Biochemist: This site on the EthD domain-containing protein from the Terrabacteria group mixes leucines and an isoleucine with charged side chains, where a helical stretch meets a strand. How does a minibinder cover the greasy parts while accommodating the charges?

The target is: MGYQITALYNRPADTAAFDAHYDDVHAPLTLELPGLRTFSVSRPGPGADGAEPAFYLIAVLGFDDQATAEAGLTGPVGRRALADLETFAQAGVTILTGPSEELA

The starting binder is: SNLSPEEQKLETLKSILPEAGEKLYAIYLELKADTSKKTRKRLRKKLDKIDSKFTKSEQFKNDPKFRAALLQALIVVTQFRIAAAFIAEANA

Backbone model:
Amino acid sequence: MGYQITALYNRPADTAAFDAHYDDVHAPLTLELPGLRTFSVSRPGPGADGAEPAFYLIAVLGFDDQATAEAGLTGPVGRRALADLETFAQAGVTILTGPSEELA
Amino acid sequence: SNLSPEEQKLETLKSILPEAGEKLYAIYLELKADTSKKTRKRLRKKLDKIDSKFTKSEQFKNDPKFRAALLQALIVVTQFRIAAAFIAEANA
Repeated sequence: MGYQITALYNRPADTAAFDAHYDDVHAPLTLELPGLRTFSVSRPGPGADGAEPAFYLIAVLGFDDQATAEAGLTGPVGRRALADLETFAQAGVTILTGPSEELA
Repeated sequence: SNLSPEEQKLETLKSILPEAGEKLYAIYLELKADTSKKTRKRLRKKLDKIDSKFTKSEQFKNDPKFRAALLQALIVVTQFRIAAAFIAEANA
């Protein structure tokens, strides 16, 4: 059973600053996580009625199993990546963890 | 937001990691009550101490129950750091 860490970022006050730090610092740091198998970033668009989406950016980190994800995130690289969130995610972020299954 | 999910996670942490869980619960209550710059700075120091303790424990490496609780505690520490940092831009 795979395992996922999902980060759901609220819309920041300064989207250009958020994007620059995420792309230049946070994403490269995340890619250094031991055991990271997949990493996807989605920037949701407006809904059918033109409303702003509930989240500004959604990141999904995939691992082969729960133990691998835990070891990666609690290790030195993982703790640096988590600590980096306070530098750019001041509007808030929801972090979810759980088992995952690839269906396609 | 909703007291149910966060308080449930903190209760679970208290049962597995009592010292860290009790400290995190106390920080949770302080952040809900007072977001002043002085309180946020003090709480960030407390969070650094809790985080530092996780890096020095070898007993958690190979015990799945403690390792799972460690990850959840670290996520809570991260969420509280963000909350403690949030007002710095408003005061600048």

Structural biologist: The structures and binding effects here are all predicted, not measured. Each variant is built on, and compared with, the best design so far, the incumbent. Residues belong to the binder unless I say target.

Biochemist: What's the effect of F86A on binding?

Structural biologist: Negative, as predicted. On helix 5, F86 rests against target Q90. Alanine still reaches that residue, but presumably covers less of it than the ring does.

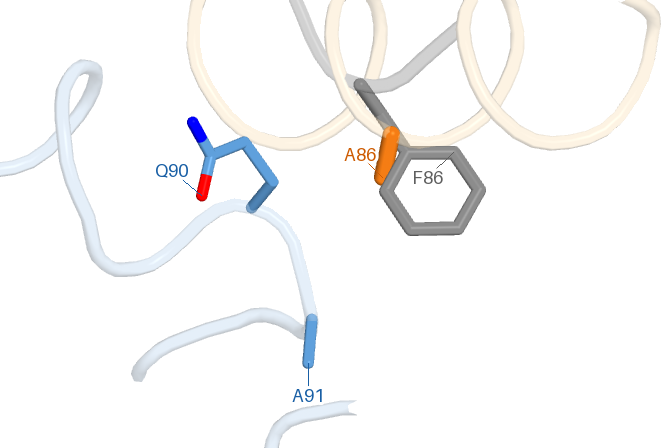
F86A near target Q90 and A91, with the old side chain gray, the new one orange and target residues blue. Dashes in these pictures mark polar contacts in a single prediction; the discussion ignores those that don't recur across predictions.

Biochemist: Is Q72H tolerated without loss of affinity?

Structural biologist: No, predicted affinity falls sharply. Q72, on helix 5, hydrogen-bonds to target T97 on the strand. Histidine may lack the reach or geometry to replace that amide, but the variant has no reliable bound structure to check.

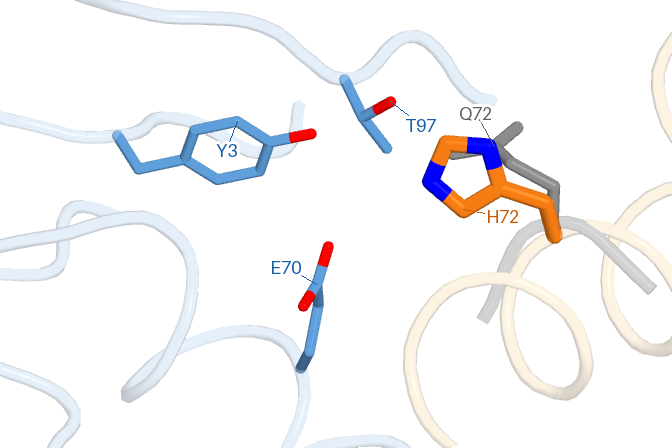
Q72H with target Y3, E70 and T97.

Biochemist: I'm deciding whether to order L74A. Does it bind better or worse than the incumbent?

Structural biologist: Worse; modelled binding drops. L74, on helix 5, lies against target T74 and R79, whereas alanine only grazes target L82. L70 also loses target T74. Contacts appear elsewhere, but apparently don't make up for the missing hydrophobic bulk.

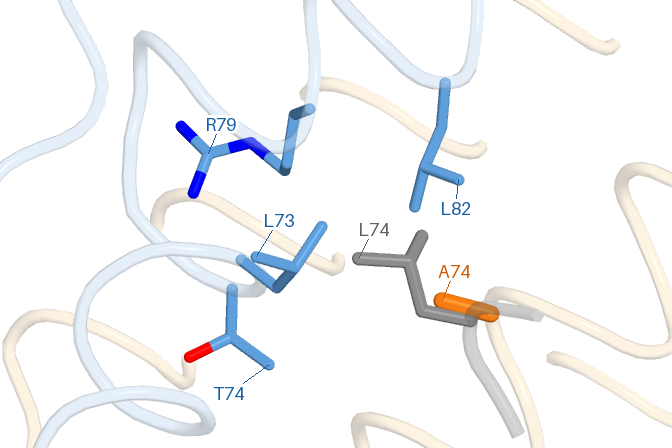
L74A among target L73, T74, R79 and L82.

Biochemist: Would L70I with Q72M be a gain or a loss?

Structural biologist: A predicted loss. On helix 5, isoleucine keeps leucine's contact with target T74, while methionine gives up the hydrogen bond to target T97 and finds no lasting partner. That bond is a plausible cause, though the two substitutions aren't separated.

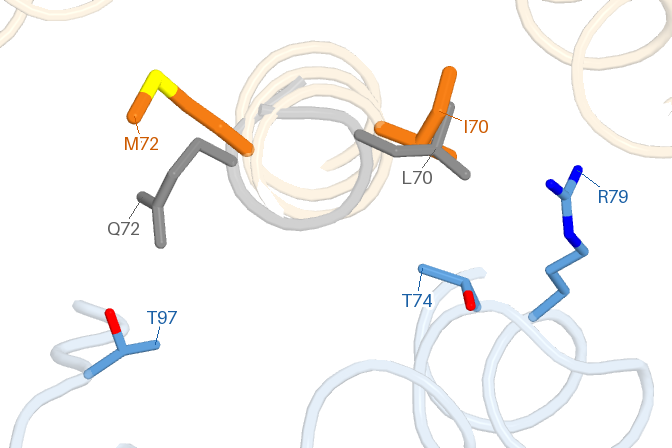
L70I and Q72M with target T74, R79 and T97.

Biochemist: Suppose someone swaps in T78M. Would that be an upgrade?

Structural biologist: No, a large computed downgrade. T78, midway along helix 5, nestles against target L82 and L85. With methionine, the binder can't be placed with confidence. Those leucines might seem to invite a greasier residue, but there may be no room for a long one.

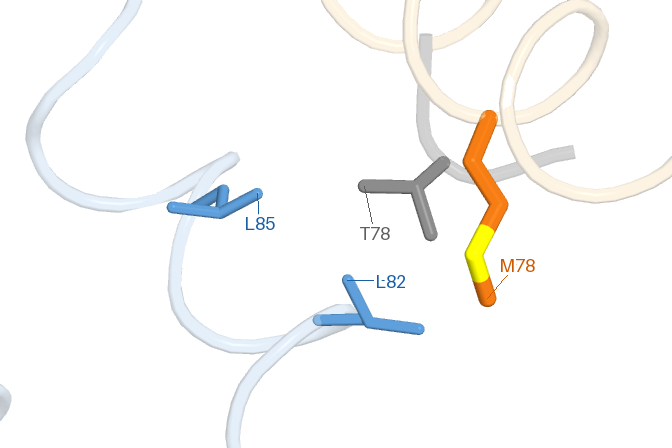
T78M beside target L82 and L85.

Biochemist: Assess whether D51Q with I82R damages binding.

Structural biologist: It does; predicted binding suffers badly. In the incumbent, D51 on helix 3 just brushes target R79, and I82 on helix 5 sits against target L85 and E86. The variant gives no trustworthy complex. Putting a charge against leucine could be costly, but I can't blame either substitution alone.

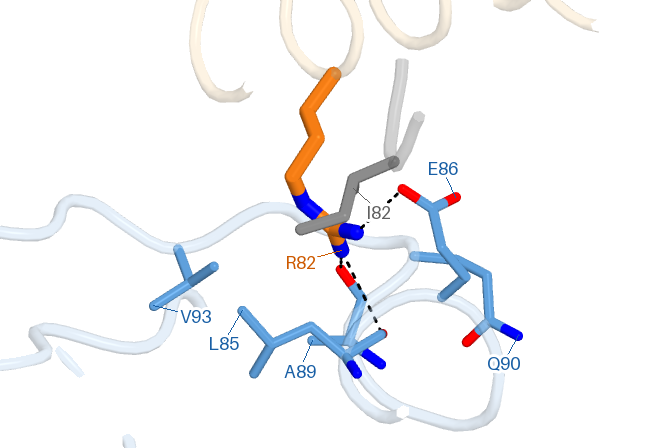
I82R with target L85, E86, A89, Q90 and V93.

Biochemist: What's the effect of Q72S with F86H?

Structural biologist: Negative, by prediction. Serine, probably too short, loses the hydrogen bond to target T97. Histidine only skims target Q90 and A91, where phenylalanine packs against the glutamine. Either change could outweigh the contacts gained elsewhere.

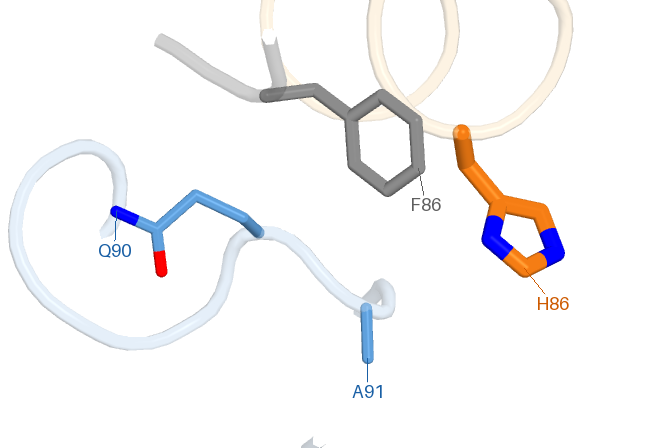
F86H near target Q90 and A91, with the old binder laid onto the new pose.

Biochemist: Is L74Y tolerated without losing affinity?

Structural biologist: No, modelled affinity is lost. Tyrosine keeps leucine's contact with target R79 but not with target T74. Since alanine also does worse, I infer that this spot suits a medium-sized aliphatic side chain.

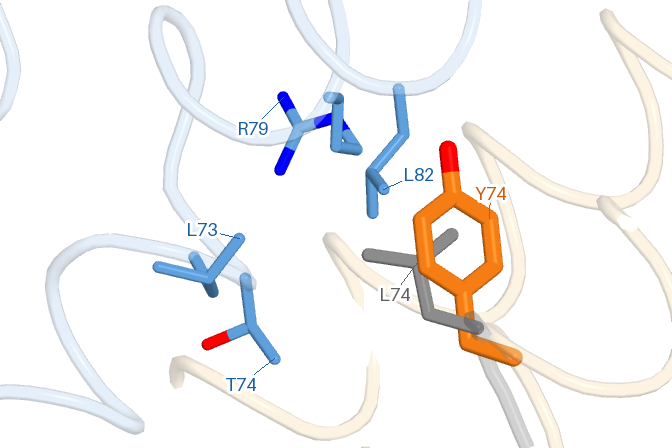
L74Y among target L73, T74, R79 and L82.

Biochemist: If I order A85R, should I expect better or worse binding?

Structural biologist: Expect worse. A85, on helix 5, hardly reaches target E86, and arginine adds a hydrogen bond to that residue's backbone. However, R67 loses its packing against target E70, and both L70 and L74 lose target T74. The new bond may come at the cost of seating the helix's other end.

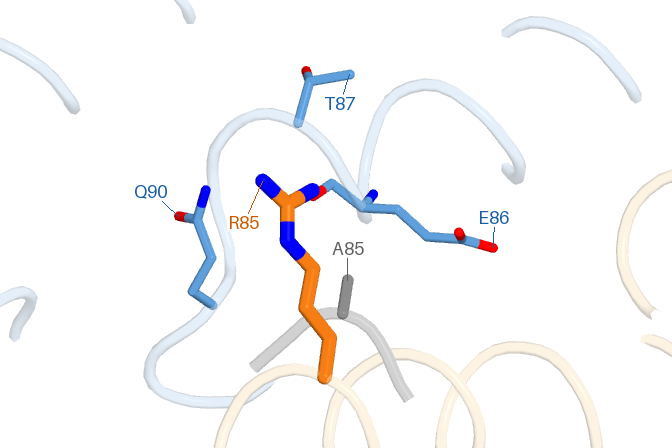
A85R with target E86, T87 and Q90.

Biochemist: Would R67M with L71Y be a gain or a loss?

Structural biologist: A computed loss. Both are on helix 5. Tyrosine keeps leucine's contacts with target E70 and L73, adds target Y3, I5 and T97, and hydrogen-bonds to target Y3. Methionine meets target T74 but forfeits arginine's salt bridge to target E70. Losing that pair may outweigh the extra packing, or the ring may fit poorly. The starting design remains the incumbent.

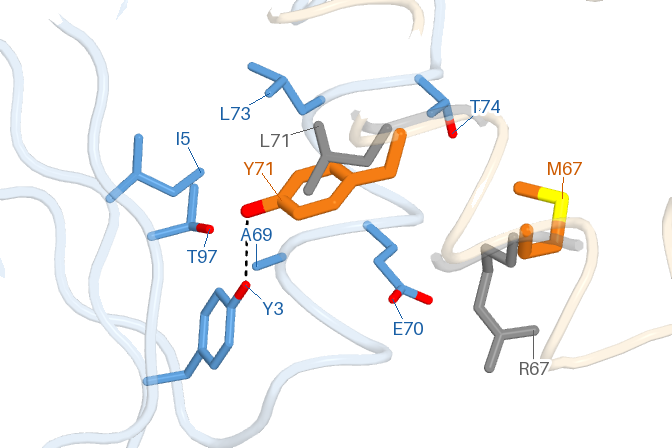
L71Y and R67M with target Y3, I5, E70, L73, T74 and T97.

Biochemist: Suppose someone swaps in R81F. Is that an upgrade?

Structural biologist: Yes, a large predicted upgrade, and the new incumbent. On helix 5, phenylalanine lies against target E86, as arginine does. Meanwhile helix 3 engages: R40 forms a salt bridge with target E86, D48 forms one with target R79, and R44 meets target A83. R67, L74 and T78 each shed some packing. Perhaps the ring covers the glutamate's carbon chain while leaving its charge available to R40.

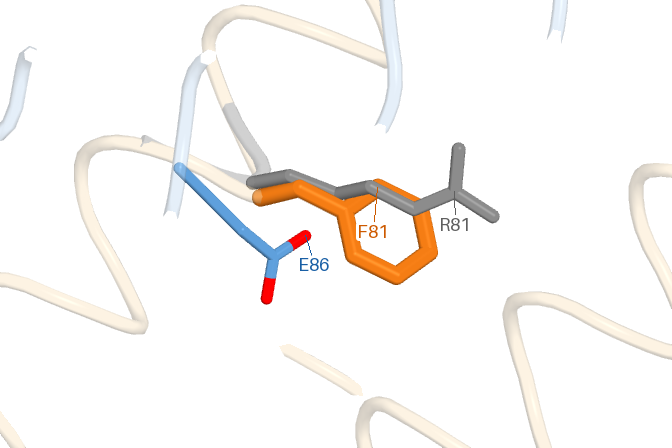
R81F beside target E86.

Biochemist: Assess whether F86Y damages binding.

Structural biologist: It doesn't; computed binding is about the same. Either ring rests on target Q90, and the hydroxyl seems to add nothing. The incumbent keeps phenylalanine.

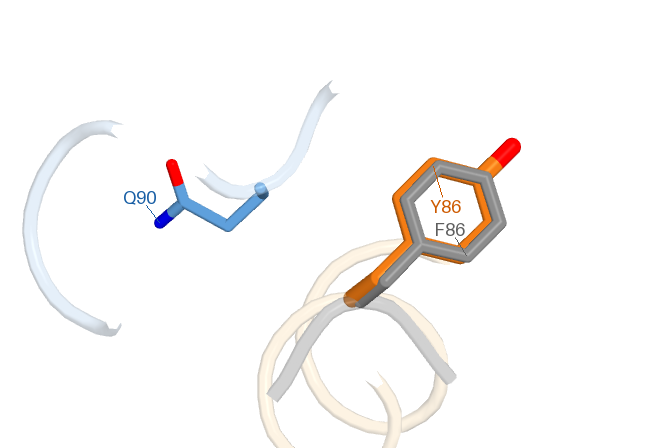
F86Y beside target Q90.

Biochemist: What's the effect of R40E?

Structural biologist: Negative, and strongly so in the prediction. The salt bridge from helix 3 to target E86 gives way to two neighboring negative charges. Attraction presumably turns into repulsion, which supports a real role for R40 in this modelled interface.

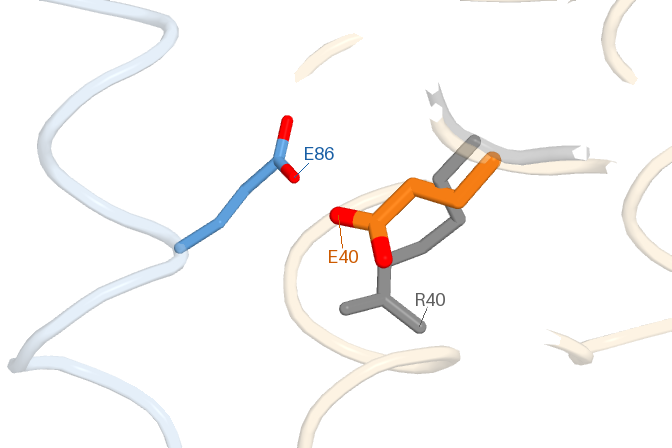
R40E beside target E86.

Biochemist: Is D51M with F86A tolerated without loss of affinity?

Structural biologist: Yes, predicted affinity even improves, and both carry forward. In this incumbent, D51 contacts target T74 and R79 and forms a salt bridge with the latter. Methionine keeps both contacts without the charge, alanine still meets target Q90, and L74 gains target L82. A nonpolar residue may suit position 51 once D48 pairs with that arginine. F86A alone hurts the starting design, but the background differs here, so the credit stays with the pair.

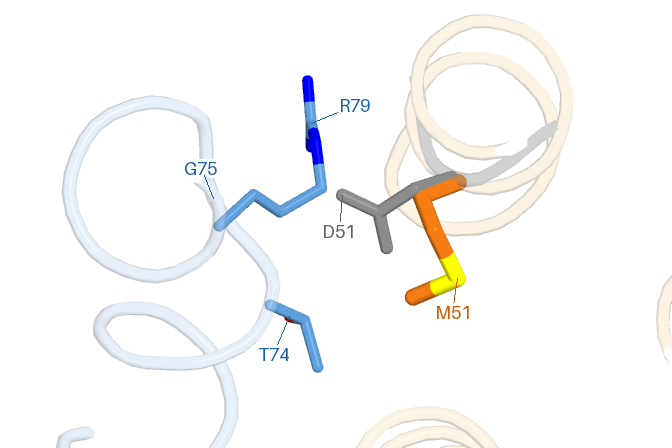
D51M with target T74, G75 and R79.

Biochemist: I'm considering ordering L17N. Better or worse than the incumbent?

Structural biologist: Better; modelled binding improves, making it the new incumbent. Position 17 lies in a loop, and neither leucine nor asparagine holds a contact with the target. The contacts don't explain this result.

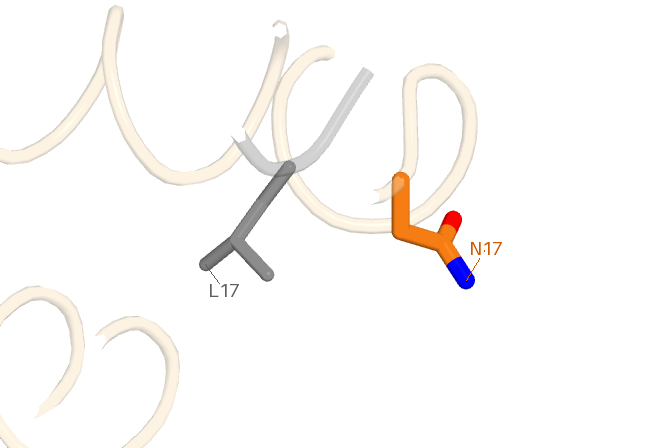
L17N, with no target residue close enough to be drawn.

Biochemist: Would R44K with M51W be a gain or a loss?

Structural biologist: A large predicted loss. On helix 3, lysine keeps the salt bridge that R44 now makes with target E86, but loses target A83. Tryptophan retains methionine's contacts, adds target L82 and hydrogen-bonds to the backbone of target T74. Yet L74 loses target T74 and L82, and F81 loses target E86. The bulky indole may displace helix 5, though lysine could share the blame.

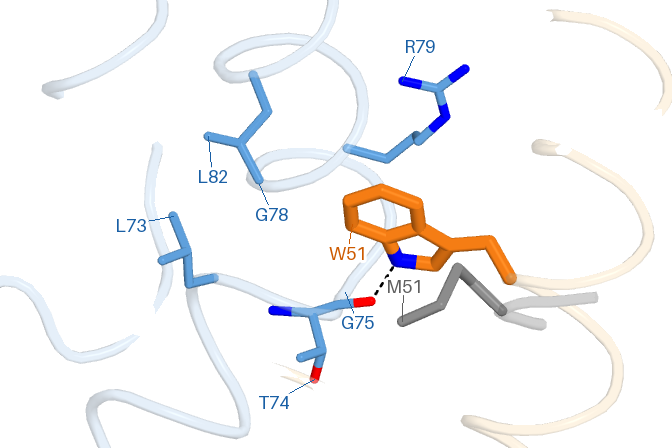
M51W with target L73, T74, R79 and L82.

Biochemist: Which design comes out best overall?

Structural biologist: The one carrying L17N, D51M, R81F and F86A. It is predicted to bind far better than the start, with a confidently modelled interface.

Its sequence is: SNLSPEEQKLETLKSINPEAGEKLYAIYLELKADTSKKTRKRLRKKLDKIMSKFTKSEQFKNDPKFRAALLQALIVVTQFFIAAAAIAEANA

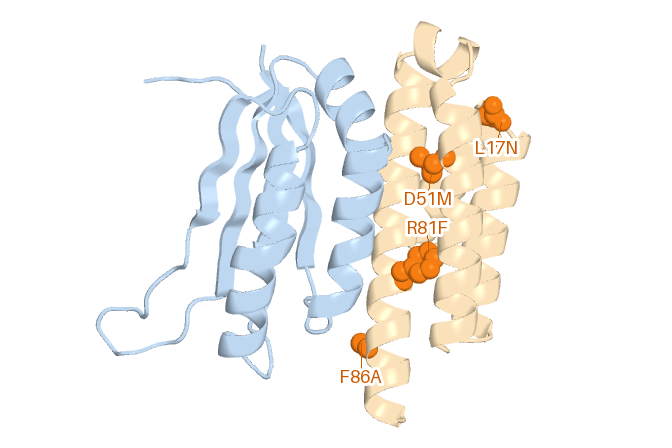
The whole final complex, with the target pale blue, the binder pale orange and side chains that differ from the start as orange spheres.

Biochemist: So what does this target want from a binder?

Structural biologist: The predictions favor a closely fitted helix 5: leucine at 74 against target T74 and L82, compact threonine at 78, isoleucine at 82 against target L85, and phenylalanine at 81 over target E86. L71 and I75 extend that packing to target L73 and I95. Polar anchors accompany it, with Q72 bonding to target T97, Q79 to the backbone of target V93, and R67 pairing with target E70. I75 and Q79 are never varied, so their roles rest on the structure alone.

On helix 3, they favor complementary charges, R40 and R44 for target E86 and D48 for target R79, alongside flexible methionine at 51. Position 86 accepts a ring or alanine depending on context, and asparagine is preferred at 17 for reasons unseen at the interface.

They argue against an acid at 40, replacing the glutamine at 72, a long side chain at 78, and a much smaller or aromatic one at 74. Be wary, too, of bulky substitutions that add a hydrogen bond while existing packing or salt bridges are lost.